# Side-Chain Choices in a Minibinder for a HIT Domain-Containing Protein

The surface that the binder covered on its target, a HIT domain-containing protein from the TACK group, was built largely of loops, with contributions from helices and strands. It offered nonpolar patches rich in isoleucine, interspersed with histidines and positively charged side chains. The binder was a helical protein of 92 residues.

Target sequence: MSDNCIFCKIVQKKAPASIVYEDKQTMAFMSIQPITLGHTLVIPKNHYENIYEICEEEIGYLYKIVKKITHSIKESFGTDGIRIIQNNGRIAGQVIFHMHVHIIPMKTENQWRHPKNRDAKMLDQDAERIKHLIS

Starting binder sequence: SKNLSAEQRAEILTQAEALAQKRINEDPDYQEIIKEVGPYMTEEQKELFASAHEMFVMWLMDNGFTEQGQRLSDIINKLNYAKAYEELLAAQ

Folding the sequences together gives this model.
Amino acid sequence: MSDNCIFCKIVQKKAPASIVYEDKQTMAFMSIQPITLGHTLVIPKNHYENIYEICEEEIGYLYKIVKKITHSIKESFGTDGIRIIQNNGRIAGQVIFHMHVHIIPMKTENQWRHPKNRDAKMLDQDAERIKHLIS
Amino acid sequence: SKNLSAEQRAEILTQAEALAQKRINEDPDYQEIIKEVGPYMTEEQKELFASAHEMFVMWLMDNGFTEQGQRLSDIINKLNYAKAYEELLAAQ
């Protein structure tokens, strides 16, 4: 657990997040910089920097949760497609060095442009919509 | 640290994100990056990436602006919203 990692602080409840899902190993919450409505992050609670540090069993479990949340996002927001991105290393675009999976809803007609003015209350509402539909 | 409600902490986090975003967008090296890569961007991309900096790093790397992408990553890590959050929380 890193004192300088914002995701570790969220896991420790030292920083707030609009929580979508949480269990013993995994946490999911709304991106605070969403590029589309419903942009969600899924992380291991343990601090693994990238795909090379996490063991096969834990990454397998992480992606089971990613799958469950992706189904709920599709139902909640009615997307035309969903992009899933997990960046490893600065050159690949990783900025926060706590492994995280982006789930990004997409629409063909650009109706899901950058959601301006999405404050914490709105993100909490988005999280509740997704959370409610997780089976 | 304080006896703040969950709503108060969420409001502080929103302010911290806005402050960090402003600090990054006003950083002189960020402004130089925009001058260097701006001719290759649409106006929609410029607007989007001003509030989605990790996605901007990814776009820079994807489009062969590796040096600019690394510079932006360094700016984001220096001016991250976690530090802004702690500053604002302490000011309560």

Every structure and outcome described here was predicted by computation, and none came from measurement. Each variant was made from the working design, meaning the best design so far, and compared with it.

## The Arg90 edge and the Ile35 patch

The first variant changed binder glutamine 70 to aspartate. In helix 5, the glutamine had rested against target Ile91 and made a backbone hydrogen bond to target Arg90. Predicted affinity was higher, and the variant became the working design. Asp70 kept the hydrogen bond and added a salt bridge to Arg90, a likely source of the gain. Elsewhere, binder His53 and Asn77 formed hydrogen bonds to target Gln33 and the Val95 backbone, respectively, and binder Thr66 met Ile91.

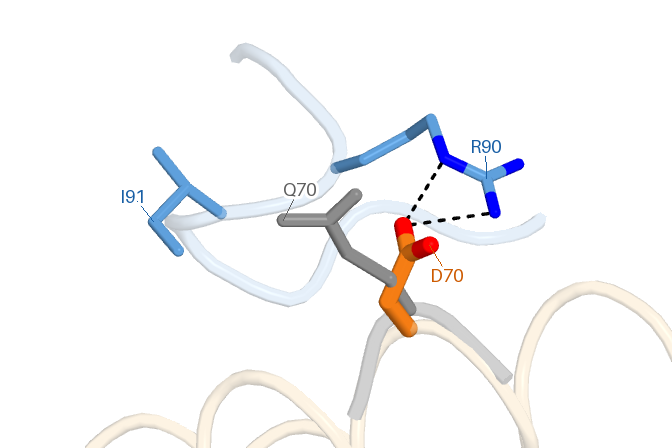
Glutamine 70 to aspartate, with the old side chain in gray, the new one in orange, and target Arg90 and Ile91 in blue. Here and below, any dashes link polar atoms that lie close in one sampled model; the discussion ignores those that don't recur across predictions.

Leucine 48 to isoleucine was then paired with serine 73 to aspartate. The leucine, in helix 3, had lain against target Ile35 and His114, while the serine, in helix 5, had only grazed target Arg90, Gln94 and Val95. Predicted affinity was much lower. The complex could not be modelled reliably, and neither substitution could be singled out as the cause.

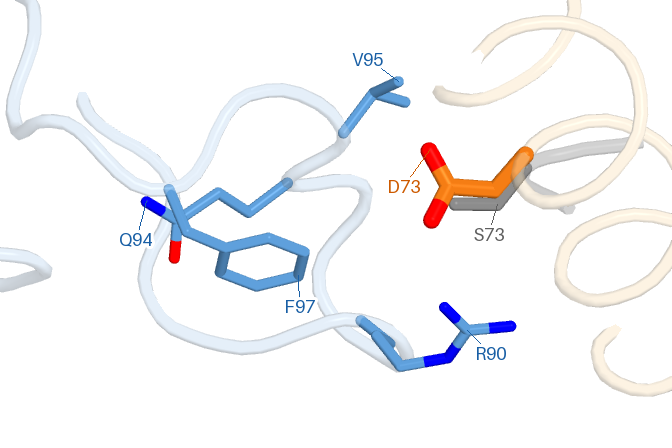
Serine 73 to aspartate, overlaid on the working design beside target Arg90, Gln94, Val95 and Phe97.

In helix 4, methionine 55 to tyrosine accompanied methionine 61 to leucine. Met55 had contacted target Ile35 and His102, and Met61 had contacted target Ile91. The pair gave lower predicted affinity. Tyr55 retained Ile35 and hydrogen-bonded to target Arg83 but left His102, while Leu61 touched target Ile91 and Ala92. Binder His53 and Asn77 each lost a hydrogen bond, suggesting that the new side chains disturbed the wider fit.

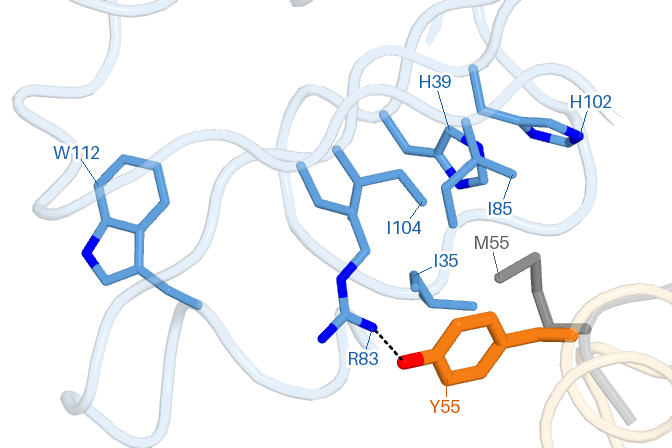
Methionine 55 to tyrosine, among target residues including Ile35, Arg83 and His102.

## Helices 4 to 6 and their partners

Alanine 82, which touched target Ile6 from helix 6, was changed to tryptophan. Predicted affinity stayed about the same, and the alanine was retained. The large ring still engaged only Ile6, so its extra surface apparently found little use.

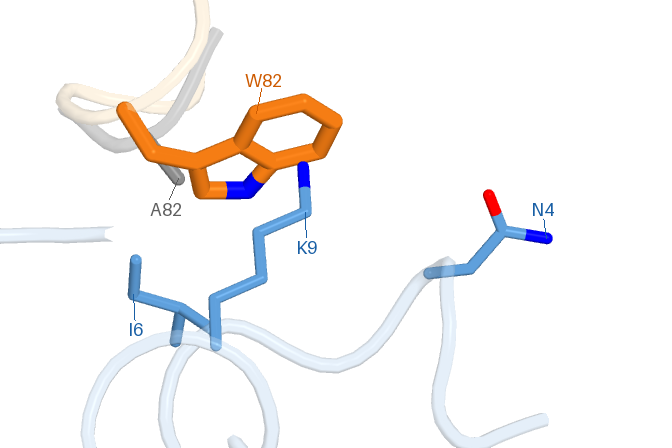
Alanine 82 to tryptophan, near target Asn4, Ile6 and Lys9.

The substitution of aspartate 74 to glutamine altered a helix 5 residue that formed a salt bridge with target Arg90. This variant had lower predicted affinity. No dependable model of its contacts emerged, but a neutral amide cannot pair with arginine as a carboxylate does, which plausibly accounted for the decline.

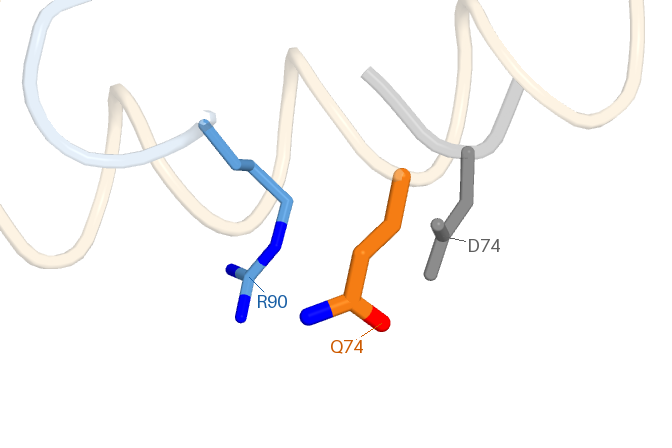
Aspartate 74 to glutamine, beside target Arg90.

Another variant returned aspartate 70 to glutamine and changed tyrosine 85 to tryptophan. The aspartate had paired with target Arg90, and the tyrosine, in helix 6, had leaned on target Pro16. There was little change in predicted affinity, so the working design stood. Gln70 kept the backbone hydrogen bond without the salt bridge, Trp85 stayed on Pro16, and binder Tyr81 gained a hydrogen bond to the Pro16 backbone. The tryptophan may have offset the lost charge, although it was never tested alone.

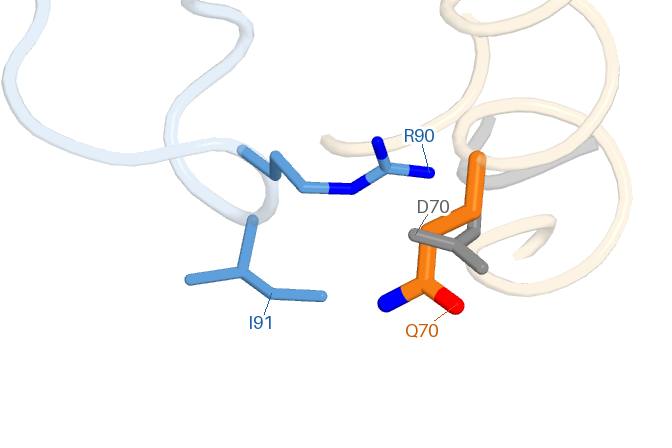
Aspartate 70 to glutamine, with target Arg90 and Ile91.

Histidine 53 to methionine and methionine 55 to glutamate were made together in helix 4. His53 had hydrogen-bonded to target Gln33, and Met55 had sat against target Ile35 and His102. Predicted affinity came out lower. Met53 kept the backbone bond to Gln33 but lost the side-chain bond, and Glu55 touched only Ile35. Binder Leu13 and Met58 also parted from target Ile32 and Ile85, respectively. Either the missing bond or a charge on a nonpolar patch could have been responsible.

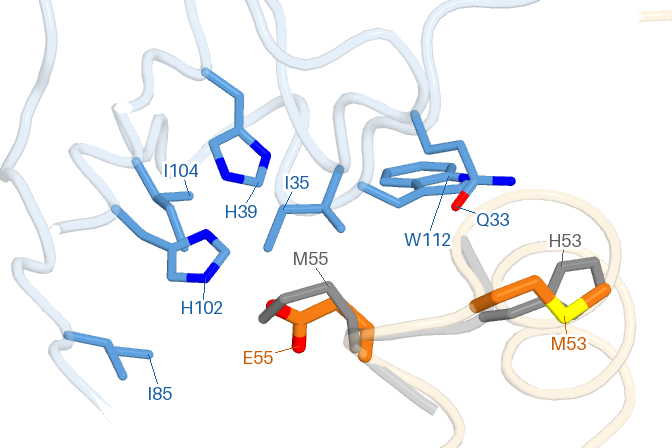
Methionine 55 to glutamate and histidine 53 to methionine, near target Gln33, Ile35, Ile85 and His102.

Tyrosine 85 to glutamine replaced the ring lying on target Pro16 with a flexible polar side chain. The result was lower predicted affinity. Gln85 touched target Ala15 instead, and binder Asn77 lost its hydrogen bond to the target Val95 backbone. Aromatic rings stack well against proline, and glutamine was probably a poor substitute in that role.

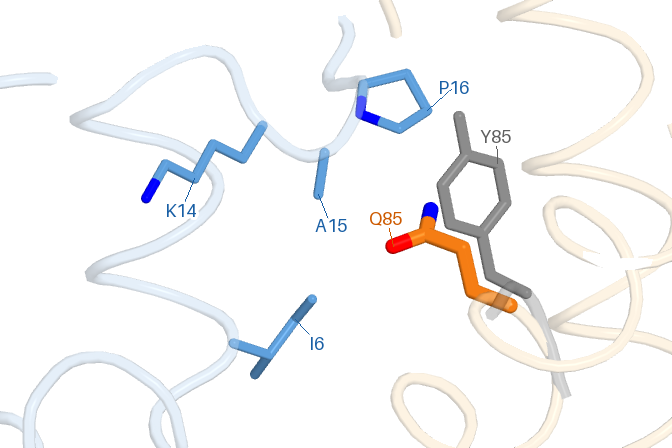
Tyrosine 85 to glutamine, with target Ile6, Lys14, Ala15 and Pro16.

Methionine 61 to leucine was next made alone, at the helix 4 contact with target Ile91. Predicted affinity was far lower, and the binder could not be placed with confidence. Branched leucine may have fitted less readily than flexible methionine. The contacts did not explain why the loss had been milder alongside Tyr55.

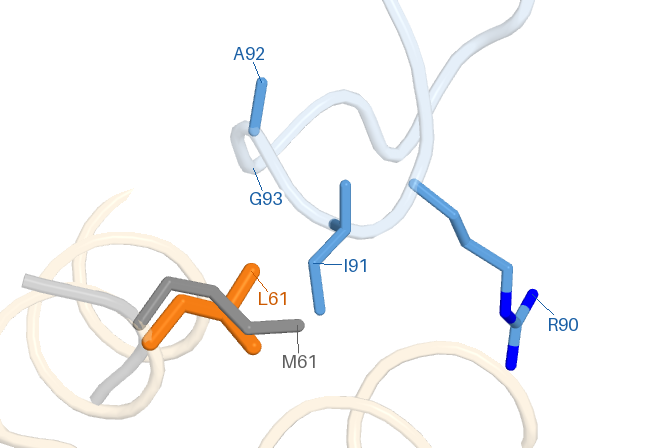
Methionine 61 to leucine, beside target Arg90, Ile91, Ala92 and Gly93.

Alanine 82 to tyrosine revisited the helix 6 contact with target Ile6. It left predicted affinity essentially unchanged and was not carried forward. Tyr82 reached target Lys9 and Ala15 as well as Ile6. Together with the tryptophan result, this suggested a position with room for bulk but little to gain from it.

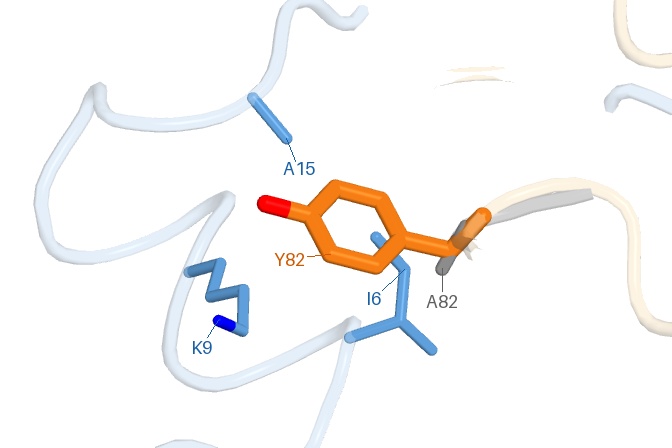
Alanine 82 to tyrosine, with target Ile6, Lys9 and Ala15.

Alanine 52 to isoleucine was combined with tyrosine 81 to valine. The alanine, in a loop, had lightly brushed target Gln33 and Ile35, whereas the tyrosine, in helix 6, had covered target Ile6 and Ile32. Much lower predicted affinity followed, with no trustworthy arrangement of the complex. Crowding at position 52 and loss of the ring at position 81 were both possible causes.

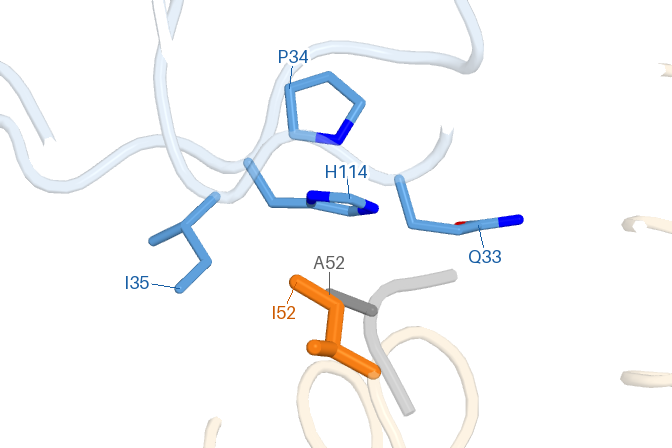
Alanine 52 to isoleucine, near target Gln33, Pro34, Ile35 and His114.

Aspartate 70, with its salt bridge and backbone hydrogen bond to target Arg90, was changed to valine. Predicted affinity was lower. Val70 touched the arginine but made neither polar interaction, which probably explained the cost. Farther away, binder Thr14 lost its hold on target Asp119 and Ala120, and binder His53 lost its backbone bond to target Gln33.

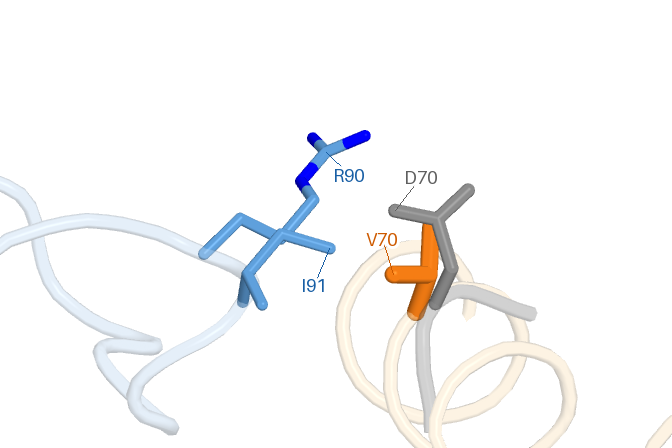
Aspartate 70 to valine, beside target Arg90 and Ile91.

## Helix 1 and the charged borders

In helix 1, glutamate 17 lay against target Ile32 and was changed to methionine. Predicted affinity was much higher, and this variant, which also carried Asp70, became the working design. Met17 spanned target Ile32 and Leu123, so the gain likely came from replacing a charge with a hydrophobic chain between nonpolar neighbors. Binder Ser73 also settled against target Val95, and binder Tyr81 hydrogen-bonded to the target Pro16 backbone, although binder Leu13 left Ile32.

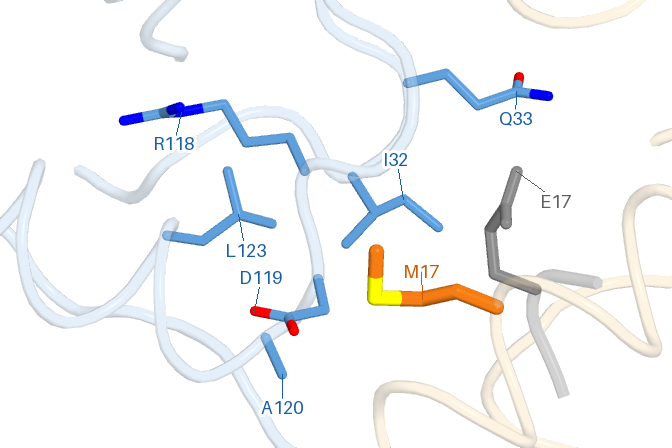
Glutamate 17 to methionine, among target residues including Ile32, Gln33, Asp119 and Leu123.

Threonine 14 to isoleucine came with glutamate 44 to arginine. Thr14, in helix 1, had touched target Asp119 and hydrogen-bonded to the Ala120 backbone, while Glu44, in helix 3, had formed a salt bridge with target Arg113. The combination had far lower predicted affinity. Ile14 touched the same residues without the hydrogen bond, Arg44 lay against target Trp112, and binder Ser73 left target Val95. Either lost polar interaction could have mattered, as could repulsion between the arginines.

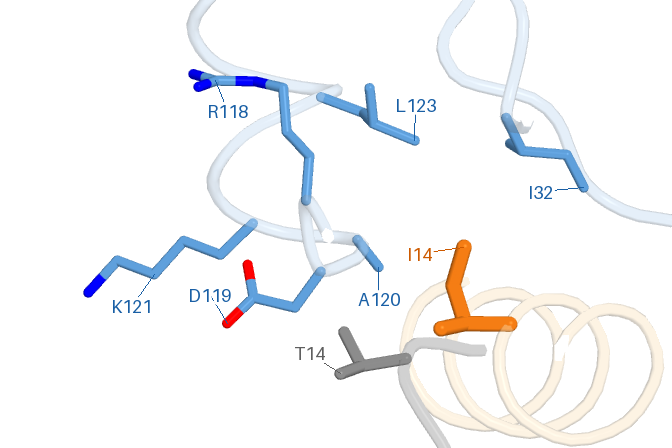
Threonine 14 to isoleucine, near target Ile32, Asp119, Ala120 and Leu123.

Aspartate 70 to methionine put a long, uncharged side chain in place of a salt-bridge partner of target Arg90. Predicted affinity was sharply lower. Met70 lay along the arginine and preserved the backbone hydrogen bond, but the salt bridge was gone, as was the contact of binder Ser73 with target Val95. As with valine, nonpolar contact seemed unable to replace charge pairing.

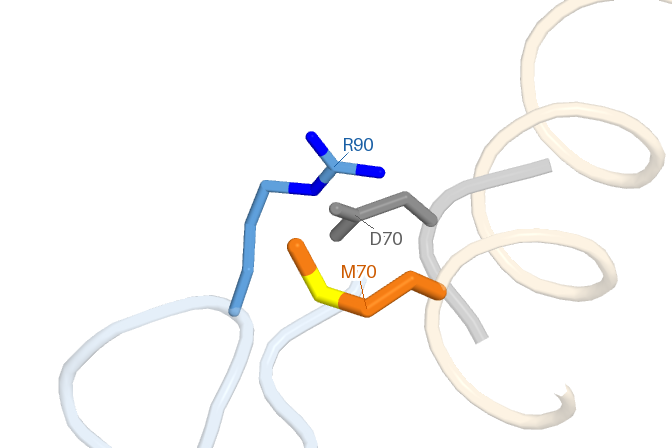
Aspartate 70 to methionine, next to target Arg90.

Alanine 10 to glycine was joined with tyrosine 85 to arginine. Ala10, in helix 1, had made only glancing contact with target Ala120, Lys121 and Asp124, and Tyr85 had rested on target Pro16. Here predicted affinity was much lower. Gly10 skimmed Ala120, Arg85 remained on Pro16, and binder Ser73 slipped off target Val95. These modest shifts explained little, but glycine can destabilize a helix, and arginine may have suited the proline less well than a ring.

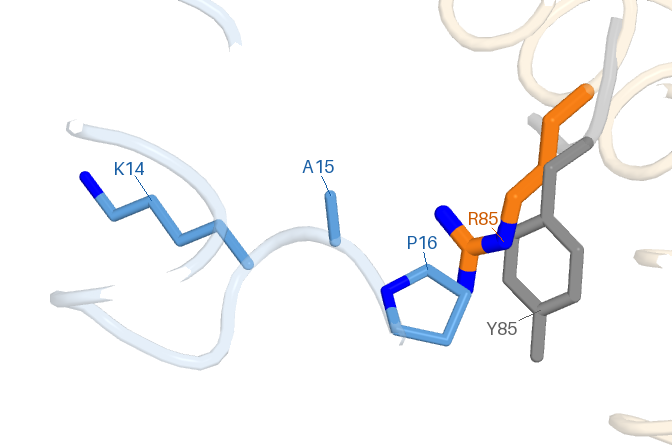
Tyrosine 85 to arginine, with target Lys14, Ala15 and Pro16.

## The Val95 loop, the strands and the end of helix 6

Serine 73, in contact with target Val95, was changed to glutamate. The substitution gave far lower predicted affinity, even though Glu73 reached target Arg90 and Phe97 in addition to Val95. It formed no salt bridge with the arginine. The likely penalty was an unpaired charge held against nonpolar side chains, close to the binder's own Asp70 and Asp74.

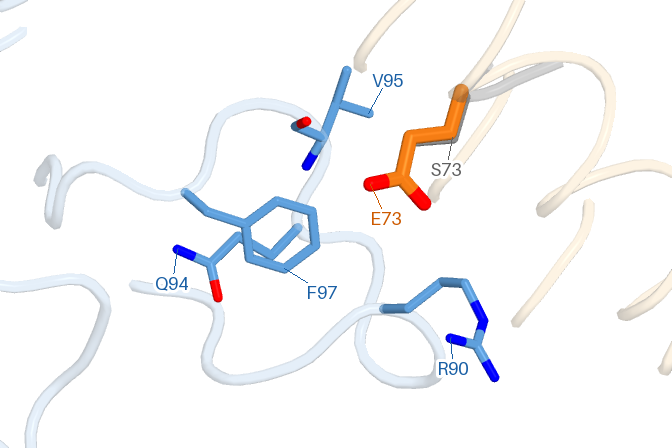
Serine 73 to glutamate, beside target Arg90, Gln94, Val95 and Phe97.

Methionine 55 to phenylalanine was paired with serine 73 to isoleucine. The methionine had touched target Ile35 and His102, and the serine had touched target Val95. Predicted affinity was higher, and both substitutions entered the working design. Phe55 kept the methionine's partners and added target His39, Ile85 and Ile104, apparently filling a pocket more completely. Ile73 met target Arg90, Val95 and Phe97, as glutamate had, but without a charge. Both changes plausibly improved nonpolar contact, though their contributions could not be separated.

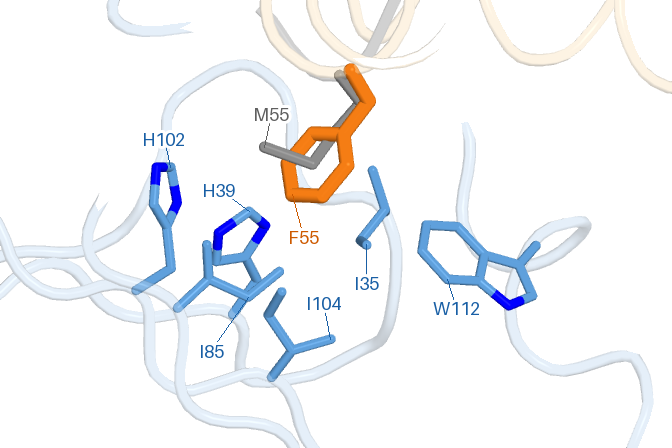
Methionine 55 to phenylalanine, among target Ile35, His39, Ile85, His102, Ile104 and Trp112.

Alanine 91 to glutamate altered a helix 6 residue with no persistent contact with the target. Predicted affinity was about the same, and the substitution was not kept. The glutamate found no lasting partner either, consistent with a position outside the interface.

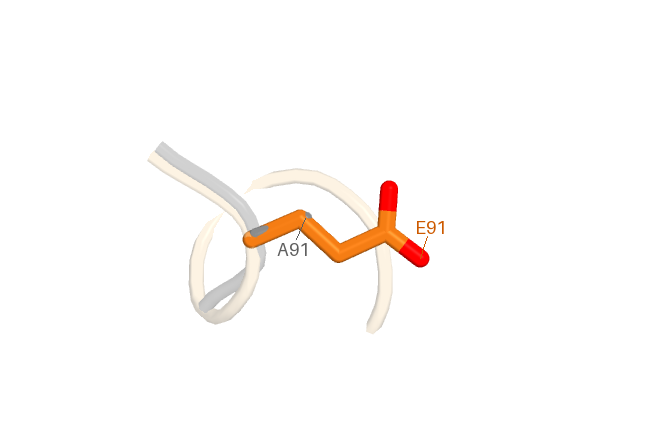
Alanine 91 to glutamate, with no target residue near enough to be drawn.

## The interface as a whole

The best design combined glutamate 17 to methionine, methionine 55 to phenylalanine, glutamine 70 to aspartate and serine 73 to isoleucine. Its predicted affinity was much higher than that of the starting design, and its interface was modelled with confidence.

Final binder sequence: SKNLSAEQRAEILTQAMALAQKRINEDPDYQEIIKEVGPYMTEEQKELFASAHEFFVMWLMDNGFTEQGDRLIDIINKLNYAKAYEELLAAQ

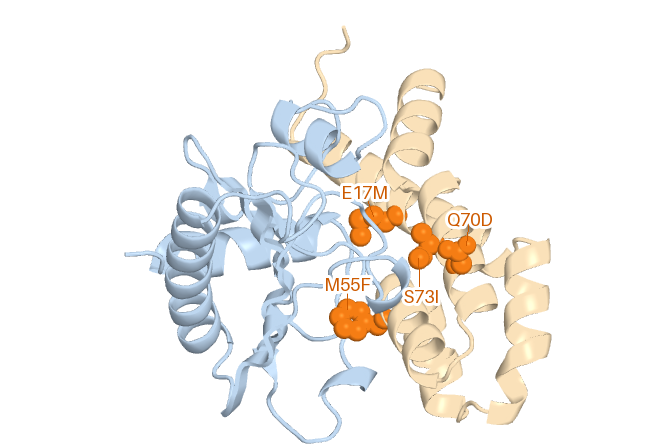
The final complex, with the target in pale blue, the binder in pale orange, and the side chains that differ from the start as orange spheres.

The predictions favored hydrophobic side chains opposite the target's nonpolar patches. The clearest case was binder Met17, against target Ile32 and Leu123. Binder Phe55, beside target Ile35 and the strands, and Ile73, against target Val95 and Phe97, were favored as a pair. Methionine was preferred to leucine at binder position 61, and an aromatic ring at position 85 suited target Pro16.

Negative charge was favored where it formed a salt bridge, above all at binder Asp70 and Asp74 opposite target Arg90. Evidence from paired substitutions, which was less certain, supported keeping the salt bridge of binder Glu44, the hydrogen bonds of Thr14 and His53, and the ring of Tyr81. Binder Glu47, paired with target Lys116, and binder Glu54, bonded to target His100 and His102, also belonged to the modelled interface but were never varied.

The predictions argued against glutamate at binder positions 17 and 73, and more tentatively at 55, as well as against trading the Arg90 salt bridges for uncharged contacts. Extra bulk at position 82 and charge at position 91 brought no predicted benefit. Touching more of this target was not enough, and the favored side chains were those whose chemistry matched the surface they met.